The starting design was a 94-residue helical minibinder set against a four helix bundle protein from Luteitalea. The effects on binding described here are predictions, as are the structures, and none of the binders was made or assayed.

Target sequence: MSTQPRDLTERSLQFSRDLLLFIEREQERRVFPPRLLDQLMRAGTSIGAQNAEADSAISRKHLLSLRARALQEATETQYWLKVLASADRSDSAESIQKLTGQASELVAILTTCVKRLRGQ

Starting binder sequence: SSKAFEAAKKLKEKENFTADDIEEVYEAAQEEAPELAPELAEVLRKLNRILSRYGIEFGGDIDEDIDEEDKEELEELRERAVEVAKKVQEKVQQ

Folding the sequences together gives this model.
């Protein structure tokens, strides 16, 4: 039912692109503190960076480490998006909701990956 | 007997071996048959890339709607793993 890419690396790259566009618009509007937007951007783009590195993994231990880091970043991204949503004016709400949905999907996928890699 | 021999034997005997079983052979081969280890690393890398497309990691079930091209490549990679395991077993038997 998702229109998102099936490939985890491609899915998280698309999220990074959507996030970058959102951050650029919000930086120009100057509604949110710049440091908050910097935290969101770092965490959100790191998800894809970890997943891209995972494409080269050949051991369960290394793959688990990278997927666990990606999960940590996705969870942090969810938190920052919740902070934005709690402080948001109505003209950003739809974009924040879309990004939150994408981040929540990444958390769900990565949670499953980590559980399987741990043998859970 | 050697770790490499036992790991290769287990992989060859399992009906539904997984990437974990291949990794076990790879780790042992690094010490006991190092010239064969790079091919196992390549098999593991390619397996991981394909399985990641479907959200499946090492040891995951592959009975979902997987593209026929990907199913064929997965089977080829599994056959390569068996062939390298045979070579590892033969190498360490001597």
């Amino acid at each position: 039912m998702s229109t998102q890419p099936r490939d985890l690396t491609e899915r998280s790259l698309q999220f990074s692109r959507d996030l970058l566009l959102f951050i650029e618009r919000e930086q120009e509007r100057r509604v949110f503190p710049p440091r908050l937007l910097d935290q969101l951007m770092r965490a959100g783009t790191s998800i894809g960076a970890q997943n891209a590195e995972a494409d080269s993994a050949i051991s369960r231990k290394h793959l688990l480490s990278l997927r666990a880091r990606a999960l940590q970043e996705a969870t942090e991204t969810q938190y920052w998006l919740k902070v934005l949503a709690s402080a948001d004016r109505s003209d950003s709400a739809e974009s924040i909701q879309k990004l939150t949905g994408q981040a929540s999907e990444l958390v769900a996928i990565l949670t499953t990956c980590v559980k399987r890699l741990r043998g859970q | 007997s050697s770790k490499a021999f036992e790991a290769a034997k287990k992989l060859k005997e399992k009906e539904n071996f997984t990437a974990d079983d291949i990794e076990e052979v790879y780790e042992a081969a690094q010490e006991e048959a190092p010239e064969l280890a790079p091919e196992l690393a390549e098999v593991l890398r390619k397996l991981n890339r394909i399985l990641s497309r479907y959200g499946i990691e090492f040891g995951g079930d592959i009975d979902e709607d997987i593209d026929e091209e990907d199913k064929e490549e997965l089977e080829e990679l599994r056959e390569r793993a068996v062939e390298v395991a045979k070579k590892v077993q033969e190498k360490v038997q001597q």

The binder used its second and third helices and the following loop to surround a short target loop. Binder Tyr26, Ala41 and Leu44 gathered around target Ile58, while binder Phe58 lay against target Ile58, Ser59, Arg60 and Leu63. Binder Asp20 formed a salt bridge with target Arg60, and binder Glu57 formed another with target Arg67 while touching target Cys113 and Leu117. Binder Glu23 rested on target Ser59, binder Arg49 on target Asp55, and binder Asn48 hydrogen-bonded to the backbone of target Ala54.

## Step 1: positions 20 and 67

With p.Asp20Glu/p.Asp67Ser, predicted affinity rose, and this variant became the working design. In helix 2, the longer Glu20 kept the salt bridge to target Arg60 and also packed against it. Binder loop position 67 had no lasting target contact before or after. Elsewhere, binder Asn48 gained a hydrogen bond to the backbone of target Ala57, and binder Ser52 gained one to target Asp55. This step alone could not show which change helped.

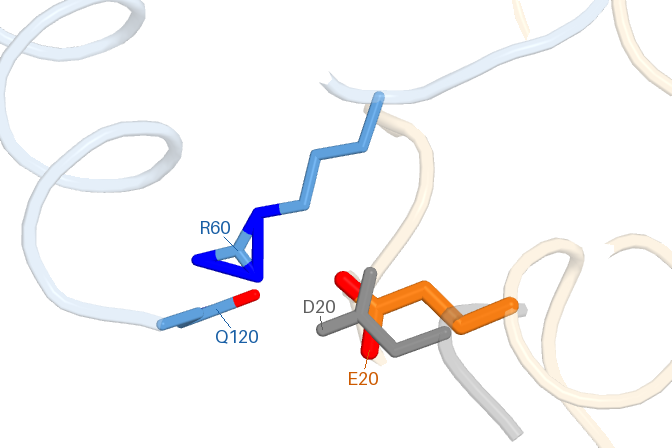
The p.Asp20Glu change beside target Arg60 and Gln120, with the old side chain in gray, the new one in orange and target residues in blue. Here and below, any dashes link polar atoms that lie close in one sampled model; the description keeps to bonds found in a majority of the models.

## Step 2: positions 49 and 54

The helix 3 changes p.Arg49His/p.Tyr54Glu weakened predicted binding and were dropped. Binder Arg49 had formed salt bridges with target Asp7 and Asp55, and the backbone of binder Tyr54 had hydrogen-bonded to target Arg6. The variant could not be placed reliably. A shorter, mostly neutral histidine would probably pair less well with those aspartates, although Glu54 may have contributed too.

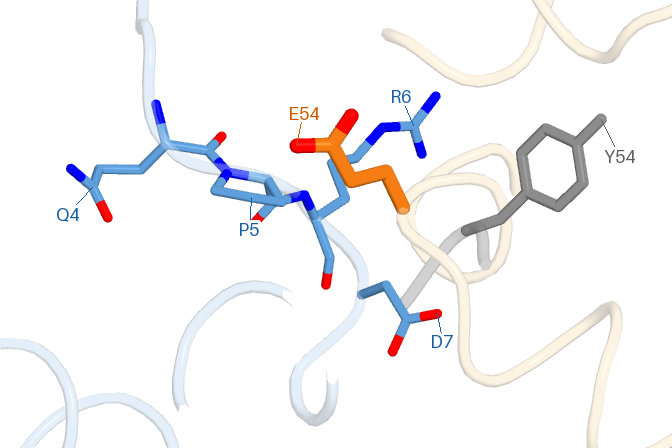
The p.Tyr54Glu change, overlaid on the earlier pose, near target Gln4, Pro5, Arg6 and Asp7.

## Step 3: positions 23, 53 and 58

After p.Glu23Lys/p.Arg53Gln/p.Phe58Ala, predicted affinity fell steeply. Binder Glu23 had touched target Ser59 and hydrogen-bonded to the backbone of target Arg60, whereas binder Arg53 had only grazed target Arg6 and Asp7. No dependable binding mode emerged. Lysine brought positive charge toward an arginine, and alanine removed the ring covering the target loop, so either could have been costly.

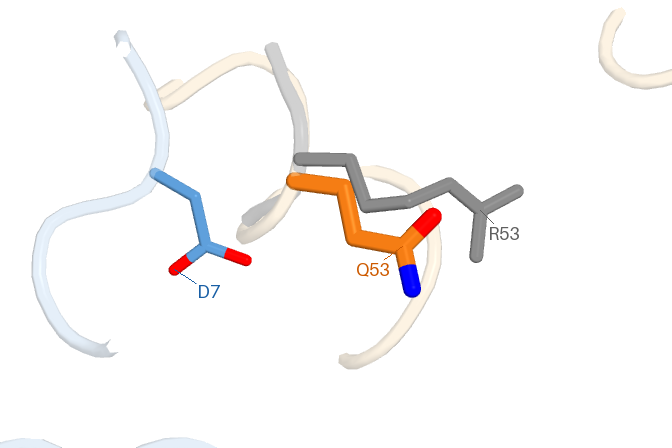
The p.Arg53Gln change near target Asp7, with the variant superimposed on the earlier pose.

## Step 4: positions 23, 54 and 58

The combination p.Glu23Ile/p.Tyr54Asn/p.Phe58Tyr was computed to be strongly unfavorable, and its placement was uncertain. An isoleucine side chain could not reproduce the hydrogen bond from binder Glu23 to the backbone of target Arg60. Tyrosine kept the ring at binder position 58 but added a hydroxyl that may have been hard to accommodate. Neither effect could be separated from that of Asn54.

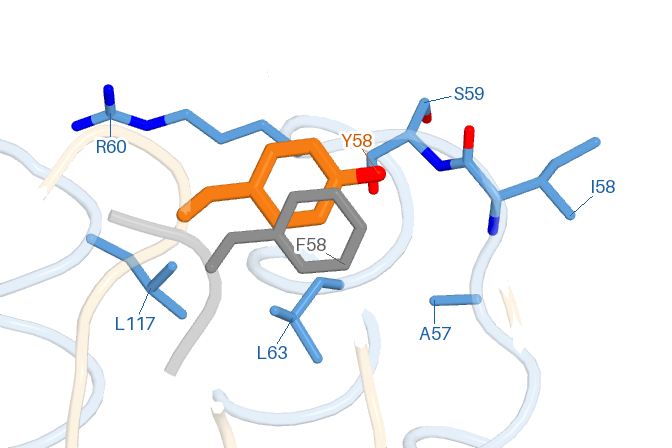
The p.Phe58Tyr change among target Ala57, Ile58, Ser59, Arg60, Leu63 and Leu117.

## Step 5: position 20

The reversion p.Glu20Asp made predicted binding stronger and was carried forward. Binder Asp20 retained the salt bridge with target Arg60 without glutamate's extra packing, and binder Arg45 lost its contact with target Ile58. These losses did not explain the gain. The working design now differed from the start only by p.Asp67Ser, which suggested that serine had been the useful part of step 1.

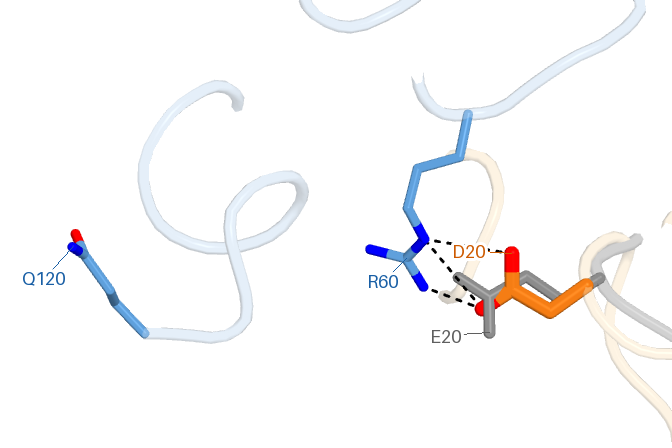
The p.Glu20Asp change next to target Arg60 and Gln120.

## Step 6: positions 56 and 58

Introducing p.Ile56Glu/p.Phe58Arg into the binder loop sharply lowered predicted affinity. Binder Ile56 had made no persistent contact with the target, but binder Phe58 had covered target Ile58 through Arg60, along with Leu63. The variant had no well-defined position. Replacing two hydrophobic side chains with charged ones may have disturbed that packing or the shape of the binder loop.

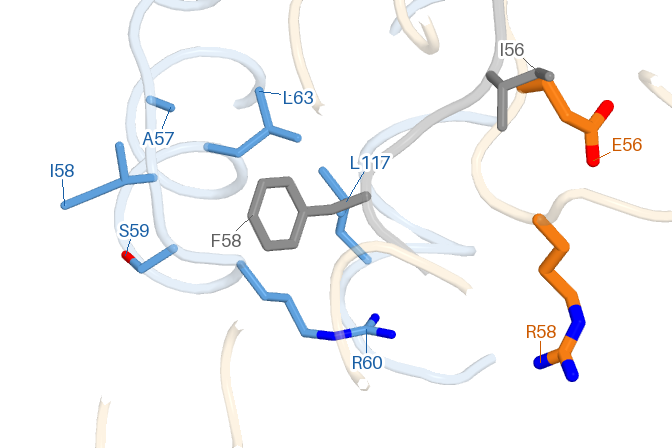
The p.Ile56Glu/p.Phe58Arg changes, overlaid on the earlier pose, with target Ile58, Arg60, Leu63 and their neighbors.

## Step 7: positions 54 and 58

For p.Tyr54Asn/p.Phe58Arg, predicted binding was much weaker, with no trustworthy model of the complex. Binder Tyr54 had only brushed target Arg6 in the working design, so little direct contact was at stake there. Suspicion fell on the replacement of binder Phe58, the change shared with step 6.

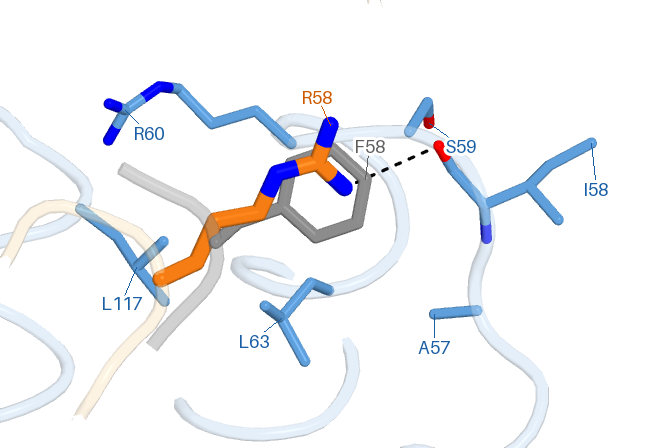
The p.Phe58Arg change facing target Ala57 through Arg60, Leu63 and Leu117.

## Step 8: position 58

On its own, p.Phe58Arg caused a large fall in predicted affinity. The binder no longer settled convincingly on the target, and this change was enough to account for the two preceding results. In this sequence background, the phenyl ring's packing against the target loop and target Leu63 apparently provided support that a flexible, charged side chain did not.

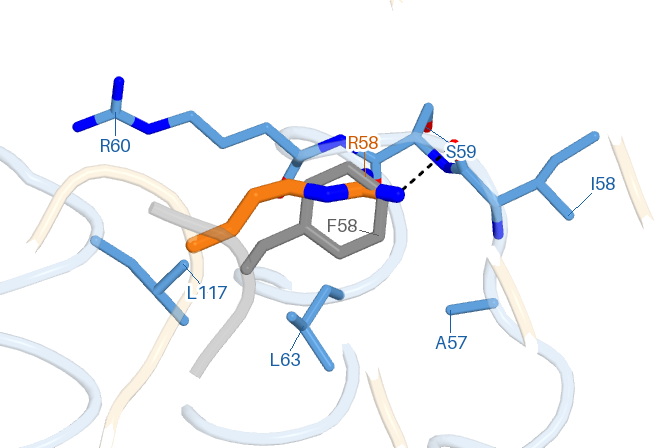
The p.Phe58Arg change with nearby target residues, including Ile58, Ser59, Arg60 and Leu63.

## Step 9: positions 58 and 86

The pair p.Phe58Arg/p.Lys86Glu was computed to be highly unfavorable, again without a reliable placement. Binder Lys86, in helix 4, had no regular contact with the target. Reversing its charge more than offset the charge added by arginine, yet did not make up for the change at the interface.

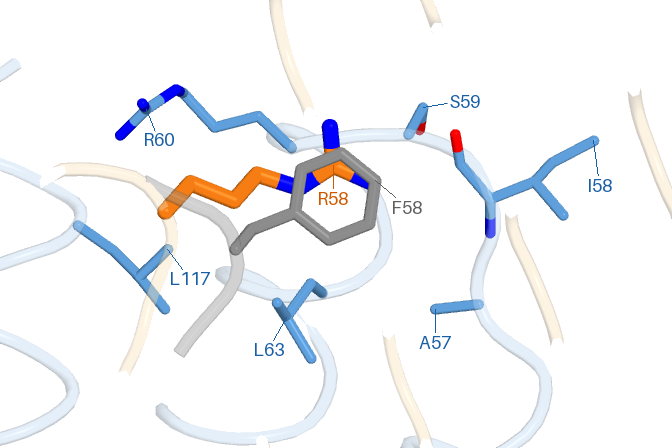
The p.Phe58Arg change shown against target Ile58, Arg60, Leu63 and Leu117.

## Step 10: positions 12 and 62

With p.Lys12Ala/p.Ile62Phe, predicted affinity fell. Neither binder position, in helix 1 and the loop respectively, held a target contact before or after. Binder Ser52 switched its hydrogen bond from target Asp55 to target Arg67, and the backbone of binder Phe58 gained one to target Arg60. These shifts offered no clear reason for the decline.

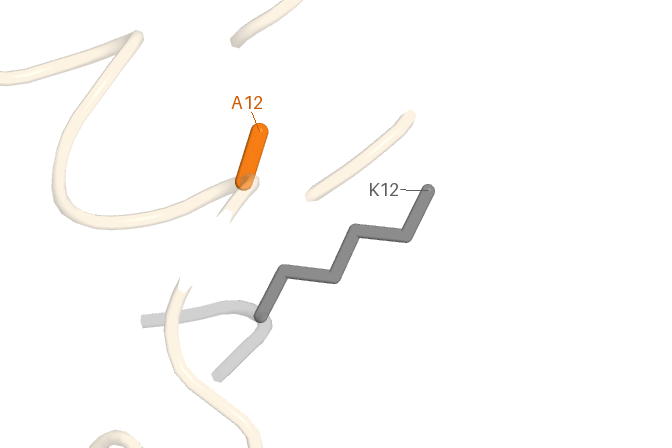
The p.Lys12Ala change, with the old binder overlaid on the new pose and no target residue near enough to draw.

## Step 11: positions 20 and 65

The changes p.Asp20Gly/p.Asp65Ala left predicted binding far weaker and the binder's position unresolved. Glycine removed the carboxylate that had paired with target Arg60 and may also have loosened helix 2. Binder Asp65 had made only glancing contact with target Arg6, so position 20 seemed the likelier cause, though it was not isolated.

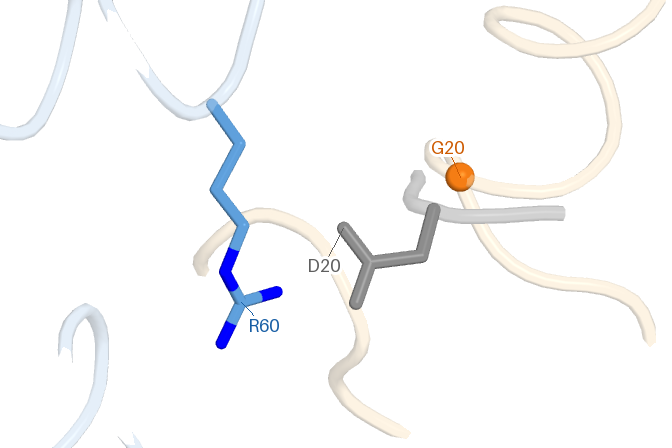
The p.Asp20Gly change opposite target Arg60.

## Step 12: positions 52, 57 and 58

Combining p.Ser52Gly/p.Glu57Asn/p.Phe58Ile greatly reduced predicted affinity. All three binder residues had been engaged: Ser52 through a hydrogen bond to target Asp55, Glu57 through its salt bridge to target Arg67, and Phe58 through packing on the target loop. No credible complex was obtained. A hydroxyl, a charge and a flat ring disappeared together, so their separate costs remained unknown.

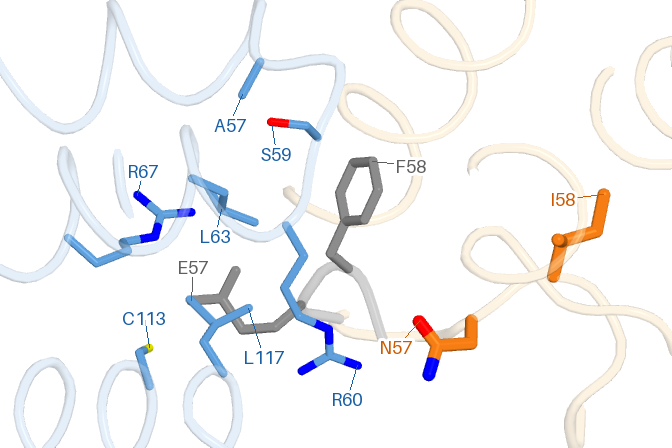
The p.Glu57Asn/p.Phe58Ile changes, superimposed on the earlier pose, near target Arg60, Leu63, Arg67, Cys113 and Leu117.

## Step 13: positions 23 and 57

The variant p.Glu23Ala/p.Glu57Arg had much weaker predicted binding and no dependable orientation. Alanine removed the binder side chain that had met target Ser59 and the backbone of target Arg60. Arginine put a positive charge where binder Glu57 had paired with target Arg67, plausibly turning attraction into repulsion.

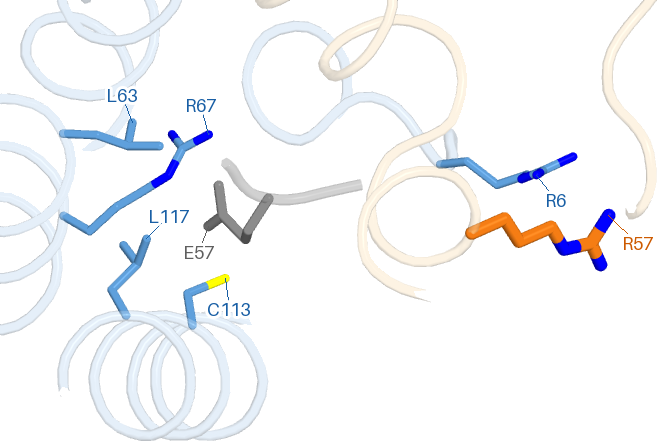
The p.Glu57Arg change, overlaid on the earlier pose, with target Arg6, Leu63, Arg67, Cys113 and Leu117.

## Step 14: position 64

The single change p.Glu64Val was computed to be strongly unfavorable, so the working design remained that of step 5. Neither side chain at this binder loop position contacted the target consistently, and the backbone of binder Phe58 even gained a hydrogen bond to target Arg60. The contacts left the loss unexplained.

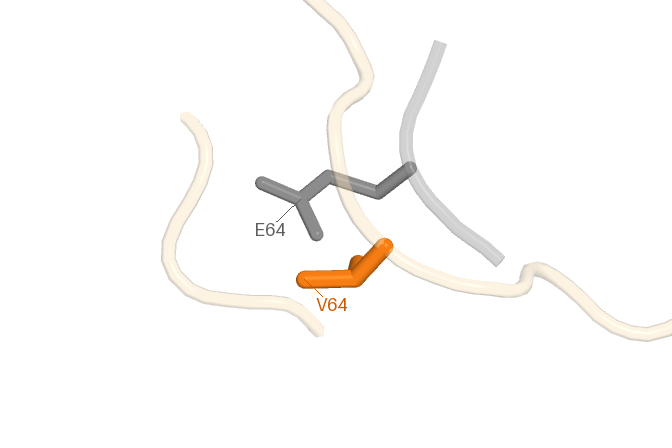
The p.Glu64Val change, with the old binder superimposed on the new pose and no target residue within drawing range.

## Step 15: positions 13, 54 and 56

With p.Glu13Asp/p.Tyr54Asn/p.Ile56Glu, predicted affinity rose, and all three changes entered the working design. Binder Glu56 formed a salt bridge with target Arg116, a pairing unavailable to isoleucine. The backbone of binder Asn54 hydrogen-bonded to target Arg6, which tyrosine had only skimmed, while position 13 in helix 1 stayed out of steady contact. Binder Arg49 regained its salt bridges to target Asp7 and Asp55 and its packing on the latter, although binder Asn48 and Ser52 lost hydrogen bonds to target Asp55.

The added charge pairs were a plausible source of the gain, but no change was isolated. Asn54 and Glu56 had previously appeared only alongside replacements of binder Phe58, which may have masked any benefit.

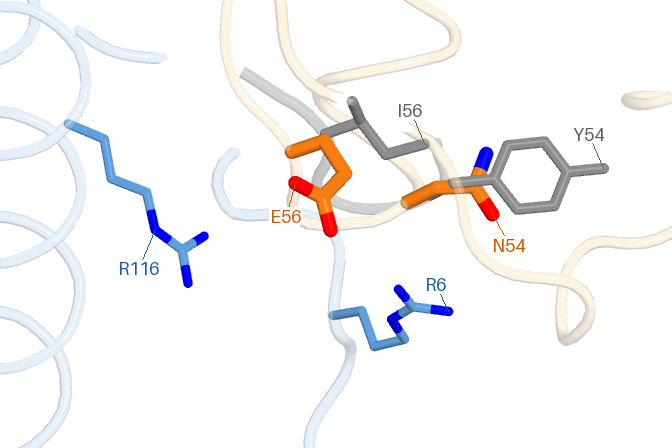
The p.Tyr54Asn/p.Ile56Glu changes beside target Arg6 and Arg116.

## Step 16: positions 26 and 41

After p.Tyr26Arg/p.Ala41Val, predicted binding was far weaker, and the variant could not be positioned with confidence. Binder Tyr26 in helix 2 had packed against target Ile58, which binder Ala41 in helix 3 had lightly touched. Arginine may have been a poor neighbor for that hydrophobic side chain, and the branched valine may have crowded it.

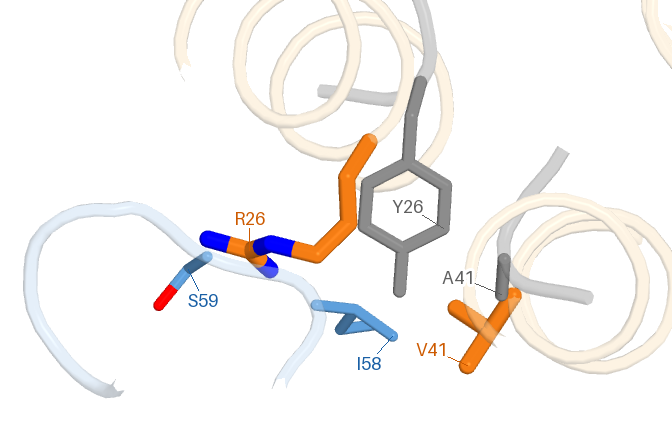
The p.Tyr26Arg/p.Ala41Val changes around target Ile58 and Ser59.

## Step 17: positions 41, 57 and 58

The set p.Ala41Ser/p.Glu57Gln/p.Phe58Tyr brought a steep fall in predicted affinity, with no convincing bound arrangement. Each change roughly preserved shape but altered chemistry. Glutamine lacked the charge that had paired with target Arg67, while serine and tyrosine added hydroxyls near the nonpolar target Ile58. Any of these could have contributed.

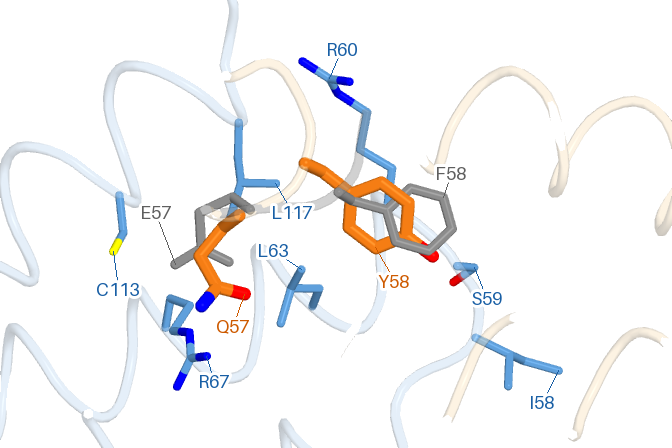
The p.Glu57Gln/p.Phe58Tyr changes among target residues including Ile58, Arg60, Leu63 and Arg67.

## Step 18: positions 58 and 64

Together, p.Phe58Arg/p.Glu64Val made predicted binding much stronger, and both were kept. Binder Arg58 gave up the ring's broad packing and a backbone hydrogen bond to target Arg60, but still lay against that arginine and now hydrogen-bonded to the backbone of target Ile58. Binder position 64 still had no lasting target contact. Binder Ala41 gained packing on target Ile58 and binder Glu57 on target Leu63, while binder Asn48 lost its hydrogen bond to the backbone of target Ala54.

Each change alone had been computed to be strongly unfavorable, in steps 8 and 14. Perhaps the contacts gained in step 15 held the binder loop well enough for arginine to be useful, or perhaps the two changes depended on each other. Neither was tried alone after step 15, so the question stayed open.

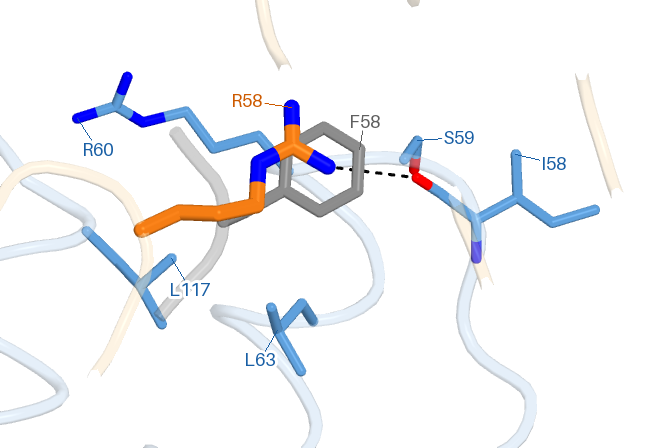
The p.Phe58Arg change alongside target Ile58, Ser59, Arg60, Leu63 and Leu117.

## The resulting design

The step 18 design was the best overall, with far stronger predicted binding than the start. It carried p.Glu13Asp/p.Tyr54Asn/p.Ile56Glu/p.Phe58Arg/p.Glu64Val/p.Asp67Ser.

Final binder sequence: SSKAFEAAKKLKDKENFTADDIEEVYEAAQEEAPELAPELAEVLRKLNRILSRNGEERGGDIDVDISEEDKEELEELRERAVEVAKKVQEKVQQ

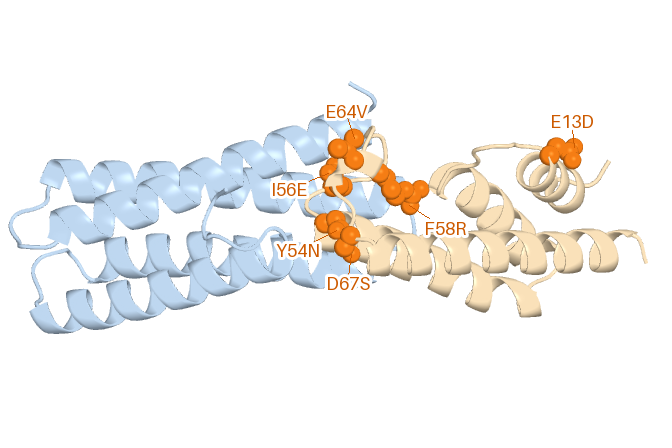
The whole final complex, with the target in pale blue, the binder in pale orange and side chains that differ from the start as orange spheres.

## What the predictions favored

The predictions favored a hydrophobic cradle for target Ile58, built from an aromatic binder Tyr26, a small Ala41 and an aliphatic Leu44. Around it, they favored binder acids facing target arginines: Asp20 and Glu23 at Arg60, Glu57 at Arg67, and Glu56 at Arg116. Binder Arg49 supplied the positive partner for target Asp7 and Asp55, while polar binder Asn48 and Ser52 and the backbone at positions 54 and 65 added hydrogen bonds.

Variants that removed those charges, or put charge and bulk into the cradle, had weaker predicted binding and marked what to avoid, although each carried several changes. Binder position 58 depended on context: phenylalanine outperformed every variant that replaced it until arginine arrived with Val64 in a design carrying Asp13, Asn54 and Glu56. The predictions therefore favored keeping that group together, and avoiding the transfer of Arg58 or Val64 on its own.